# Mutations at a nanobody's interface with a PadR family regulator

The target is a DNA-binding transcriptional regulator of the PadR family, from Actinomycetes.

Target sequence: MDTPLREPTYLILTALAAEPLHGYGIIGEVSALSDGRVALRPGTLYGALDRLVDAGLVEVDREEVVDGRLRRYYRLSPSGDATLAAETERMRRNVEAATARLRRRAAARTGAHLAGGLA

Starting nanobody, numbered sequentially rather than by an antibody scheme: EVQLVESGGGLVKPGGSLRLSCAASGFTFSDYIMAWFRQAPGKEREFVSAIMSPTFTYYADSVKGRFTISRDNAKNSLYLQMNSLRAEDTAVYYCARLKDDGIYHRDSDAYYWGQGTLVTVSS

Structure prediction before any mutation:
Amino acid sequence: MDTPLREPTYLILTALAAEPLHGYGIIGEVSALSDGRVALRPGTLYGALDRLVDAGLVEVDREEVVDGRLRRYYRLSPSGDATLAAETERMRRNVEAATARLRRRAAARTGAHLAGGLA
Amino acid sequence: EVQLVESGGGLVKPGGSLRLSCAASGFTFSDYIMAWFRQAPGKEREFVSAIMSPTFTYYADSVKGRFTISRDNAKNSLYLQMNSLRAEDTAVYYCARLKDDGIYHRDSDAYYWGQGTLVTVSS
């Protein structure tokens, strides 16, 4: 996979990795996973799901009617699972690299603070 | 404010076709699930069709296979292609926008409405 996923797309795949969900359920999980930073509207969500189904990353799992409401459940495909796993690994490596550099910067600030205090 | 303006209604013989249009304004059109309802004289308003996305549409059994819902987000427009029209399709047709709950709903109270366009199917 050559192109990093945009955050909303990554979160949609992450939400579906736990279990099949219908559109309202996906909106709720994406919001929860992002602490409210990503708030998908229905039309935007269904447009994204269409593109993910067309790309083979997501599949329609089932449809049901409950209380006069139509729900279409989506699930992560095997290809979607592999894409999510690959993107997760890419992020993990980036996090490790950044963490190492931040630790060295913090250590340098502590050393400089001690040196300034002795001066 | 939300505004929905229907057009394309008229008189047509049984077996004929009509294409209804709905021009939307006052909201971000692509964010919302859109629907068509209709109301025949002396009857309650009834659900006709809804579109969640180009690949996720839903139809009342009475129109399935004859009507096609579509939308053009670039033009803020909703469409209903009505083929093989029958006398029982005679009604005022309404463009409707779902109040923001994320799933299709058949209750008319879940929608904002246009003014309607009259379709008459008569011999």
């Amino acid at each position: 996979m050559d192109t990093p996923l945009r955050e909303p797309t990554y979160l949609i795949l992450t939400a579906l990795a736990a279990e099949p969900l219908h559109g309202y359920g996906i909106i709720g999980e994406v919001s929860a996973l992002s602490d409210g930073r990503v708030a998908l509207r229905p039309g935007t969500l269904y447009g994204a799901l269409d593109r993910l189904v067309d790309a083979g990353l997501v599949e329609v799992d089932r449809e049901e009617v409950v209380d006069g409401r139509l729900r279409r459940y989506y699930r992560l495909s095997p290809s979607g699972d592999a894409t999510l796993a690959a993107e997760t690994e890419r992020m993990r490596r980036n996090v490790e690299a950044a963490t190492a550099r931040l630790r060295r910067r913090a250590a340098a600030r502590t050393g400089a603070h001690l040196a300034g205090g002795l001066a | 404010e939300v505004q929905l303006v229907e057009s394309g209604g008229g008189l047509v013989k049984p077996g004929g076709s009509l294409r209804l249009s709905c021009a939307a304004s006052g909201f971000t059109f692509s964010d919302y699930i859109m629907a068509w309802f209709r109301q025949a004289p002396g009857k309650e308003r009834e659900f006709v069709s809804a579109i969640m996305s180009p690949t996720f549409t839903y139809y009342a059994d009475s129109v399935k296979g004859r009507f096609t819902i579509s939308r053009d987000n670039a033009k803020n427009s909703l469409y209903l292609q009505m083929n093989s029209l029958r006398a029982e399709d005679t009604a005022v047709y309404y463009c409707a926008r779902l109040k923001d709950d994320g799933i299709y709903h058949r209750d008319s109270d879940a929608y904002y409405w246009g003014q309607g366009t009259l379709v008459t199917v008569s011999s």

All structures and binding outcomes described here are computed predictions, and none has been measured.

## The flanks of CDR3 and CDR2

The first variant, p.Ser108Asn in CDR3, is expected to reduce affinity sharply relative to the starting design, which remains the baseline (the best design so far). Ser108 has no stable contact with the target, yet with asparagine the nanobody cannot be placed reliably. The contacts do not explain this loss.

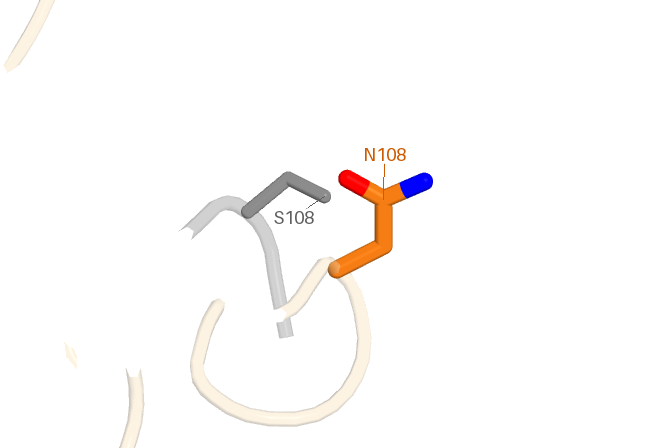
Close-up of p.Ser108Asn laid onto the baseline pose, with the old side chain gray and the new one orange; target residues, blue in other close-ups, are too distant to appear. These views use one predicted model apiece and draw its polar contacts as dashes; the text counts only contacts that most of the models share.

In CDR2, p.Thr57Trp is also predicted to reduce affinity greatly. Thr57 makes no lasting target contact in this baseline, and the variant has no dependable binding pose. The bulky indole may be hard to accommodate in this particular design, although no lost contact identifies the cause.

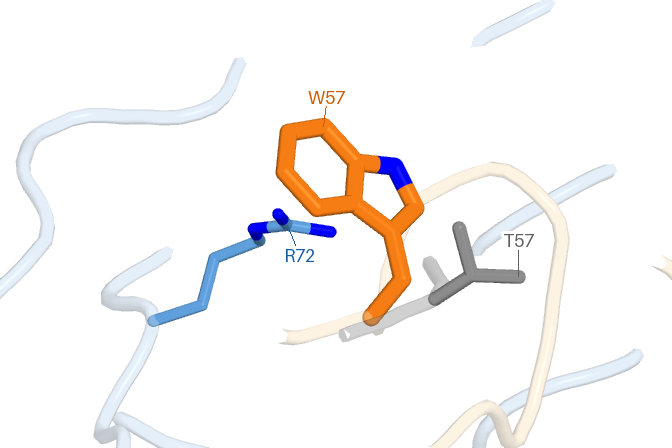
The mutation p.Thr57Trp beside target Arg72.

## CDR1 and CDR2 along the target's helical face

Together, p.Ser30Thr in CDR1 and p.Pro54Lys in CDR2 are expected to enhance affinity, and both enter the baseline. Binder position 30 stays peripheral: serine grazes target Gly43 and Thr44, and threonine only Gly43. Where binder Pro54 merely brushes target Asp50, Lys54 hydrogen bonds to it through the backbone and forms a salt bridge with target Asp54. Lysine supplies a backbone NH and a positive charge, both absent from proline and both suited to this acidic patch.

The pose also shifts. Binder Met52 replaces Ile33 against target Pro42, and binder Thr55 gains packing on target Val53. Binder Asp31 trades its hydrogen bond to target Thr44 and its main-chain bond to Gly43 for a side-chain bond to the Gly43 backbone. Lysine offers a plausible explanation for the gain, but the two mutations are not tested separately.

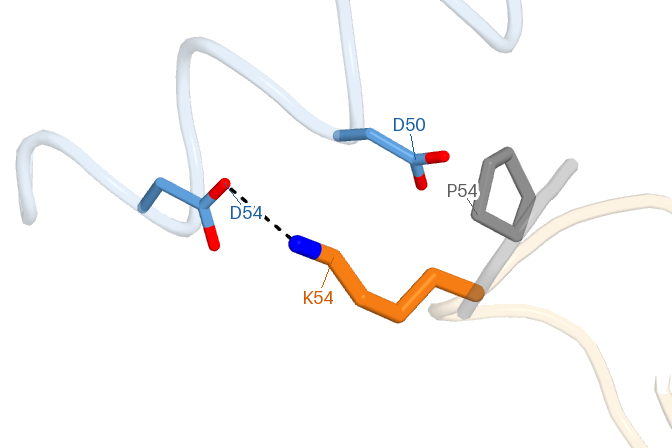
The mutation p.Pro54Lys with target Asp50 and Asp54.

Back in CDR1, p.Thr30Gln is expected to reduce affinity. Thr30 skims target Gly43, and glutamine does little more with Gly43 and Thr44, but the pose moves. Binder Asp31 returns to its original hydrogen bonds and binder Tyr32 gains one to target Arg41, while binder Met52 leaves target Pro42 and binder Lys54 loses its salt bridge. The cost therefore seems to come indirectly, from repositioning the loops.

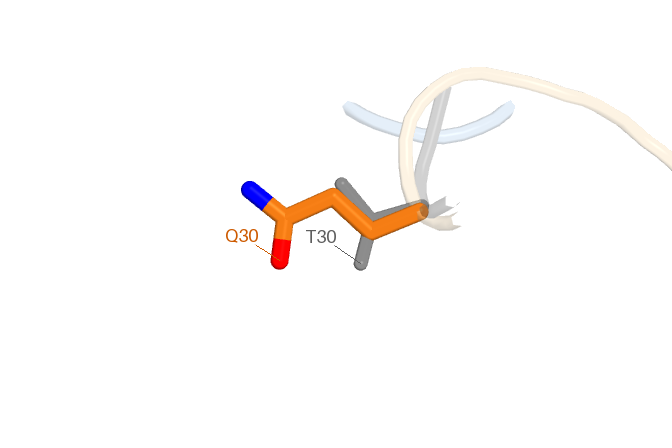
The mutation p.Thr30Gln, with the baseline binder laid onto the new pose and no target residue near enough to draw.

A large reduction in affinity is predicted for p.Ser53Tyr in CDR2. Ser53 rests against target Tyr46 and hydrogen bonds to target Asp50, whereas the tyrosine variant yields no credible complex. A small hydroxyl side chain probably fits this space in a way that a phenol ring cannot.

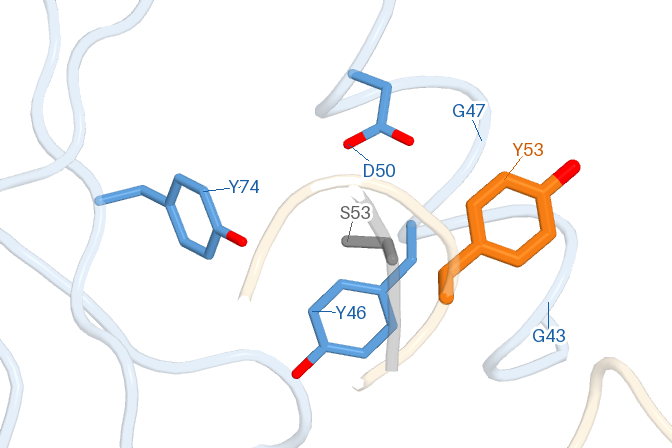
The mutation p.Ser53Tyr laid onto the baseline pose, among target Gly43, Tyr46, Gly47, Asp50 and Tyr74.

## Around the target's Leu70

The CDR3 mutation p.His105Val is expected to leave affinity essentially unchanged and is not carried forward. Histidine lightly touches target Asp67 and Gly68, and valine only Gly68. Neither engages this loop closely, which may be why the exchange matters so little.

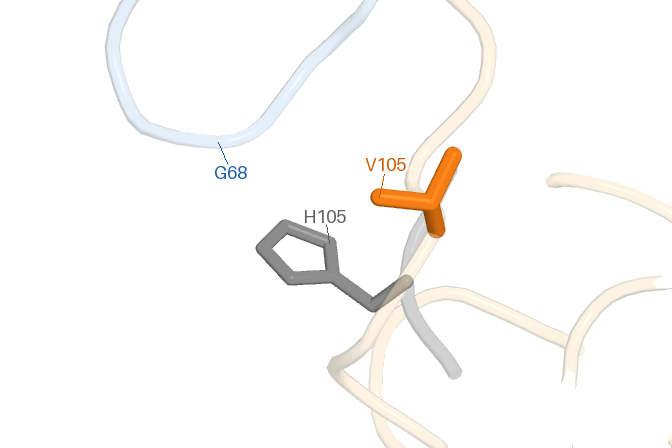
The mutation p.His105Val near target Gly68, with the baseline binder laid onto the new pose.

With p.Tyr58Phe in CDR2, predicted affinity is greatly reduced. Both rings lie against target Leu70, and the contact that disappears is elsewhere, between binder Asp101 and target Tyr24. Since only a hydroxyl is removed, that group may help to orient the nanobody, but the local contacts do not account for so large an effect.

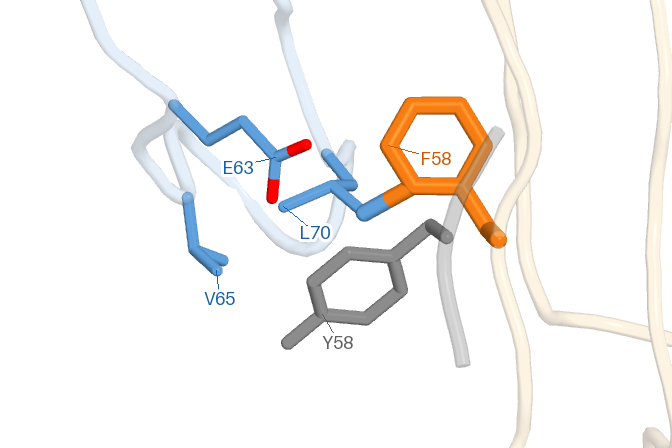
The mutation p.Tyr58Phe with target Glu63, Val65 and Leu70.

The variant p.Tyr104Arg, in CDR3, is expected to reduce affinity. Tyrosine packs against target Leu70, while arginine gives up that contact and only just reaches target Gly68. A flexible, charged side chain is presumably a poorer partner for leucine than a broad aromatic ring.

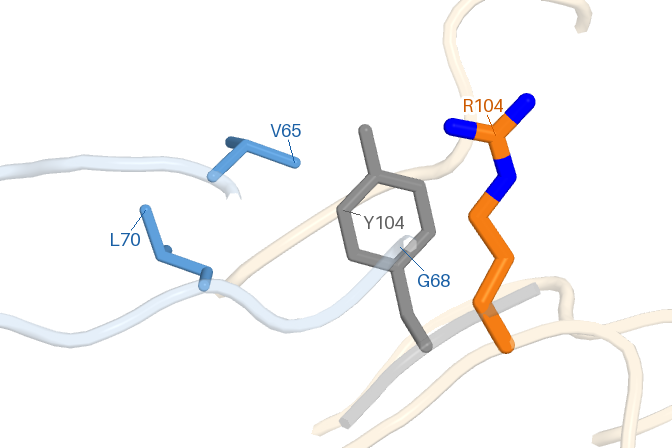
The mutation p.Tyr104Arg with target Val65, Gly68 and Leu70.

## CDR2 between helix and strand

The mutation p.Thr55Ser is predicted to reduce affinity substantially. Serine preserves the backbone hydrogen bonds to target Asp50 and Arg72, along with the side-chain bond and packing at Asp50. It lacks threonine's packing on target Val53 and Tyr74 and the hydrogen bond to Tyr74. Threonine's methyl group thus appears both to fill a nonpolar space and to hold the hydroxyl in a useful orientation.

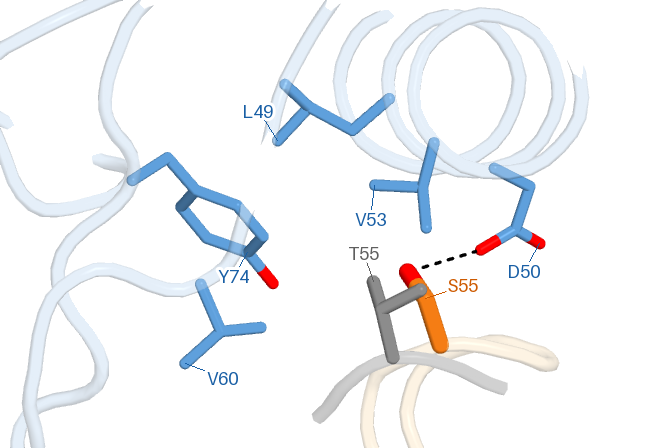
The mutation p.Thr55Ser among target Leu49, Asp50, Val53, Val60 and Tyr74.

Applied to the baseline that now carries Thr30 and Lys54, p.Thr57Trp is expected to enhance affinity and is retained. Threonine and tryptophan make the same backbone hydrogen bond to target Arg72, and packing on target Asp50 passes from binder Thr55 to Lys54. The indole has no evident contact of its own to explain the gain. Because this same mutation is strongly unfavorable in the starting design, its effect depends on context, perhaps on the shifted pose that accompanies Thr30 and Lys54.

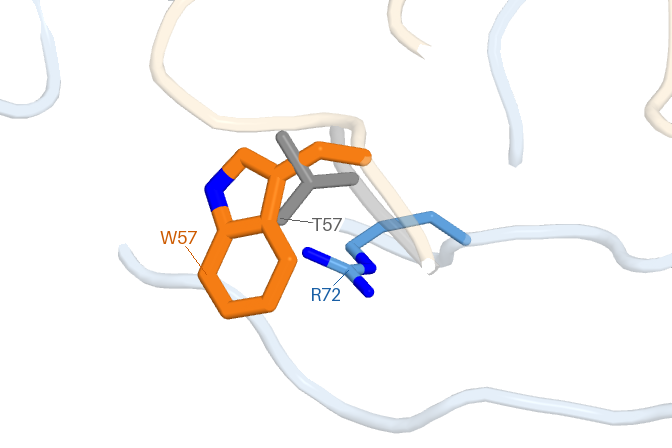
The mutation p.Thr57Trp next to target Arg72.

For p.Ser53Gly, the expectation is severely reduced affinity. Glycine removes the side chain that meets target Tyr46 and hydrogen bonds to target Asp50, and no reliable pose remains. It may also make the loop more flexible. Taken with the tyrosine variant, this suggests that the position needs a side chain that is both small and polar.

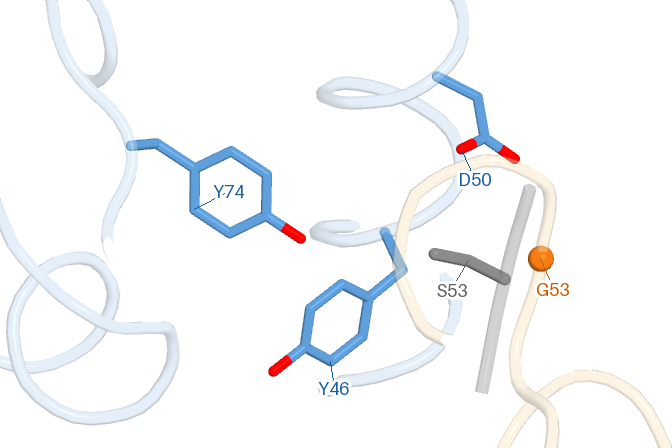
The mutation p.Ser53Gly with target Tyr46, Asp50 and Tyr74.

## CDR3 at the strand and CDR1 at the helix

In CDR3, p.Ile103Pro is expected to reduce affinity markedly. Isoleucine lies against target Leu70, but proline keeps no persistent target contact. The loss of hydrophobic packing is a likely cause, possibly compounded by proline's restricted backbone and missing NH.

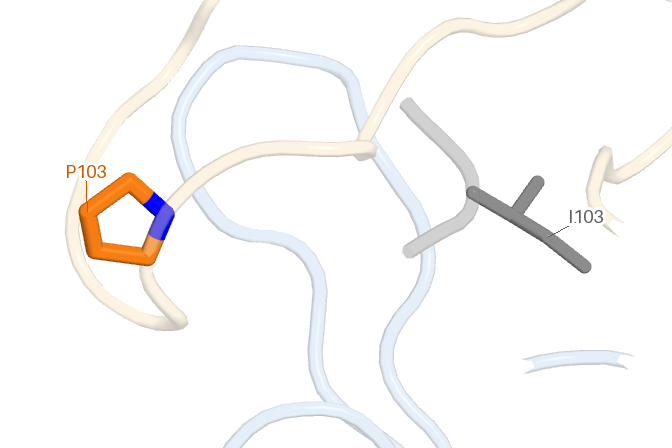
The mutation p.Ile103Pro, with the baseline binder laid onto the new pose and no target residue within drawing range.

The CDR1 mutation p.Asp31Tyr brings a steep reduction in predicted affinity. Aspartate packs and forms a salt bridge with target Arg41, and it accepts a hydrogen bond from the backbone of target Gly43. With tyrosine, the nanobody finds no convincing placement. A large neutral ring probably cannot replace a compact carboxylate that satisfies both a positive charge and a backbone NH.

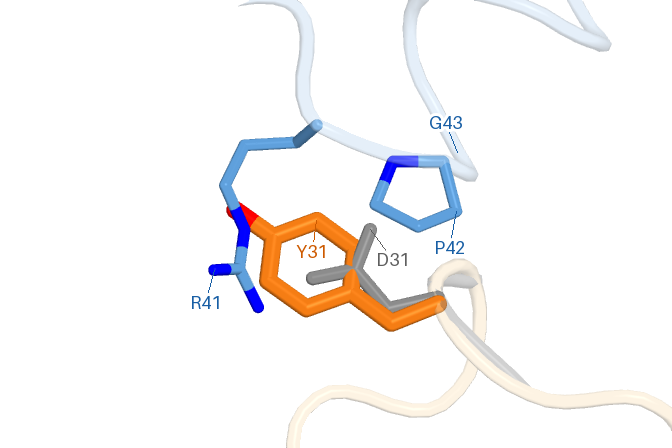
The mutation p.Asp31Tyr laid onto the baseline pose, with target Arg41, Pro42 and Gly43.

At the neighboring position, p.Thr30Asn is expected to leave affinity about the same, so the baseline keeps threonine. Both residues only graze target Gly43. This edge of the interface seems to tolerate short polar side chains better than the longer glutamine.

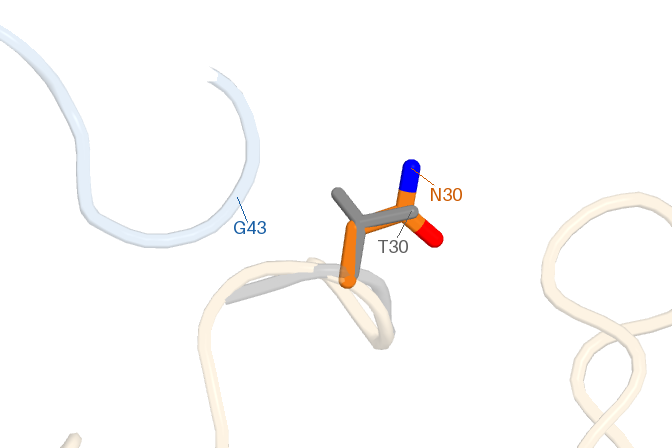
The mutation p.Thr30Asn beside target Gly43.

## The acidic patch and the CDR3 loop

Combining p.Lys54Gln in CDR2 with p.Gly102Pro in CDR3 is predicted to reduce affinity. Gln54 keeps the backbone hydrogen bond to target Asp50 but loses lysine's packing there and its salt bridge to target Asp54. Binder Gly102 only skims target Arg69 and Leu70, whereas Pro102 settles against target Tyr24, Ile27 and Pro42.

In the shifted pose, binder Asp31 reverts to its original hydrogen bonds, binder Tyr32 bonds to target Arg41, and binder Met52 and Thr55 leave target Pro42 and Val53, respectively. The new packing apparently fails to offset the losses, though neither mutation can be blamed alone.

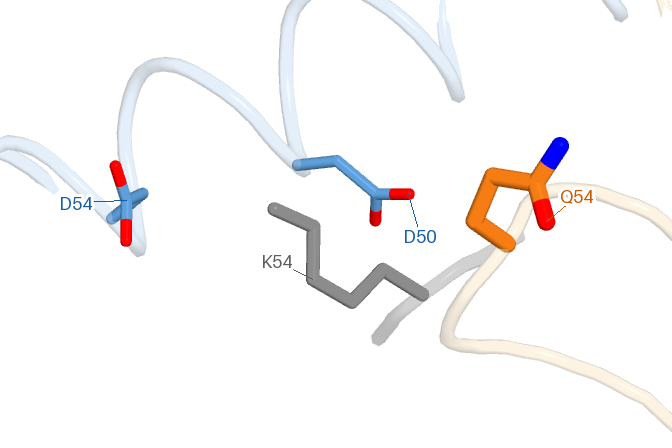
The mutation p.Lys54Gln with target Asp50 and Asp54.

The pairing of p.Lys54Pro in CDR2 with p.His105Ile in CDR3 is expected to reduce affinity greatly. Pro54 gives up the hydrogen bond and packing at target Asp50 and the salt bridge to target Asp54. Nearby, binder Ser53 no longer rests on target Tyr46, and binder Thr55 loses its hold on target Tyr74. In CDR3, Ile105 gains a main-chain hydrogen bond with target Gly68, where histidine now has no stable contact, and binder Asp100 meets target Tyr24. The clustering of losses in CDR2 points toward proline, but this variant does not isolate it.

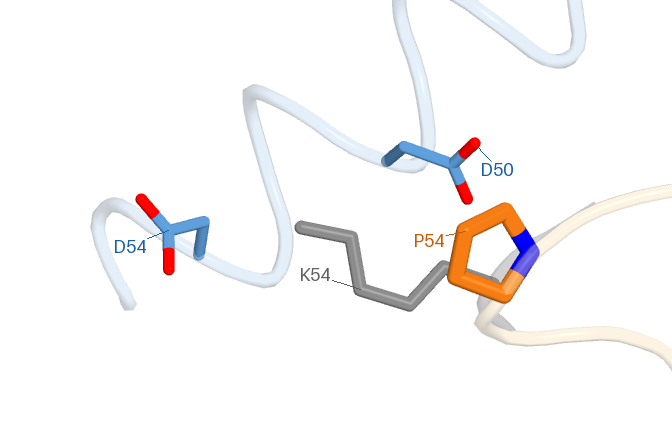
The mutation p.Lys54Pro with target Asp50 and Asp54.

The CDR3 mutation p.His105Leu is expected to enhance affinity and joins the baseline. In place of the unengaged histidine, leucine packs against target Val65 and Leu70 and forms a main-chain hydrogen bond with target Gly68. Binder Phe56 also gains packing on target Arg71, and binder Asp101 a salt bridge to target Arg69. Neither valine nor isoleucine shows this packing in its own variant, which suggests that leucine's shape matters as well as its hydrophobicity.

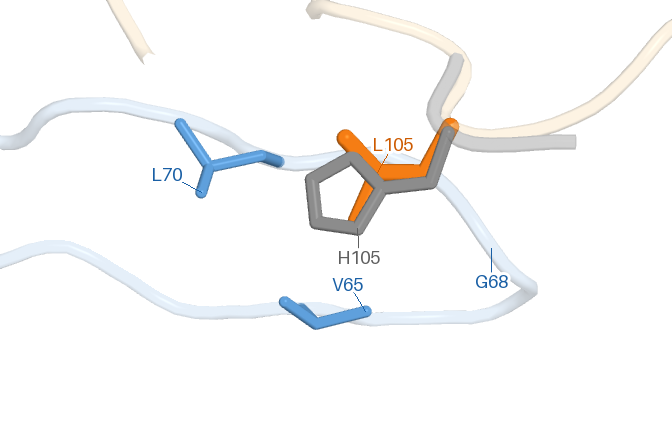
The mutation p.His105Leu with target Val65, Gly68 and Leu70.

## The interface as a whole

The best design carries p.Ser30Thr, p.Pro54Lys, p.Thr57Trp and p.His105Leu. Together they are expected to enhance affinity greatly over the starting nanobody, and the interface is predicted with confidence.

Its sequence is: EVQLVESGGGLVKPGGSLRLSCAASGFTFTDYIMAWFRQAPGKEREFVSAIMSKTFWYYADSVKGRFTISRDNAKNSLYLQMNSLRAEDTAVYYCARLKDDGIYLRDSDAYYWGQGTLVTVSS

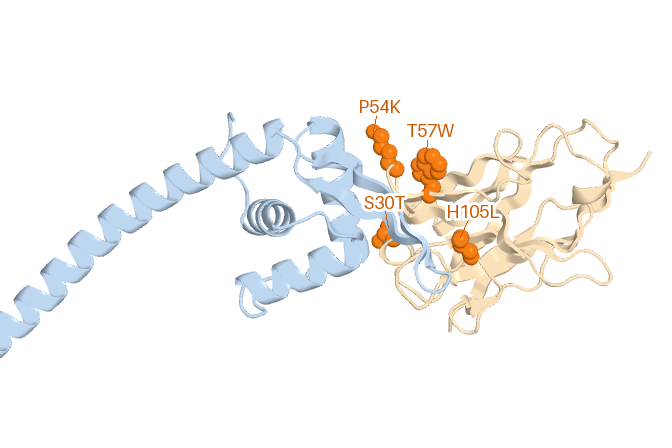
The whole final complex, with the target pale blue, the binder pale orange and the side chains that differ from the start shown as orange spheres.

Along the target's helical face, the predictions favor matched charges and closely fitting small residues. Binder Asp31 pairs with target Arg41, while binder Lys54 offers a backbone NH to target Asp50 and a positive charge to target Asp54. Binder Met52, Ser53 and Phe56 gather around target Tyr46, with serine preferred at position 53 over both a larger and a smaller residue. Binder Thr55 appears to need its methyl group to engage target Val53 and Tyr74.

Along the strands, they favor hydrophobic packing supported by backbone hydrogen bonds. Binder Tyr58, Ile103 and Leu105 surround target Leu70, binder Tyr104 now lies against target Arg69, and the backbones of binder Thr55 and Trp57 bond to target Arg72. Acidic residues complement this basic surface, with binder Asp100 and Asp101 pairing with target Arg69, and Asp101 also with Arg71.

In the binder, the predictions argue against tyrosine at 31, tyrosine or glycine at 53, proline at 103, arginine at 104 and probably the loss of lysine at 54. Even the conservative trimming of Thr55 or Tyr58 is disfavored. Position 30 is best kept short and polar, and tryptophan at 57 is favored only where Thr30 and Lys54 are already in place.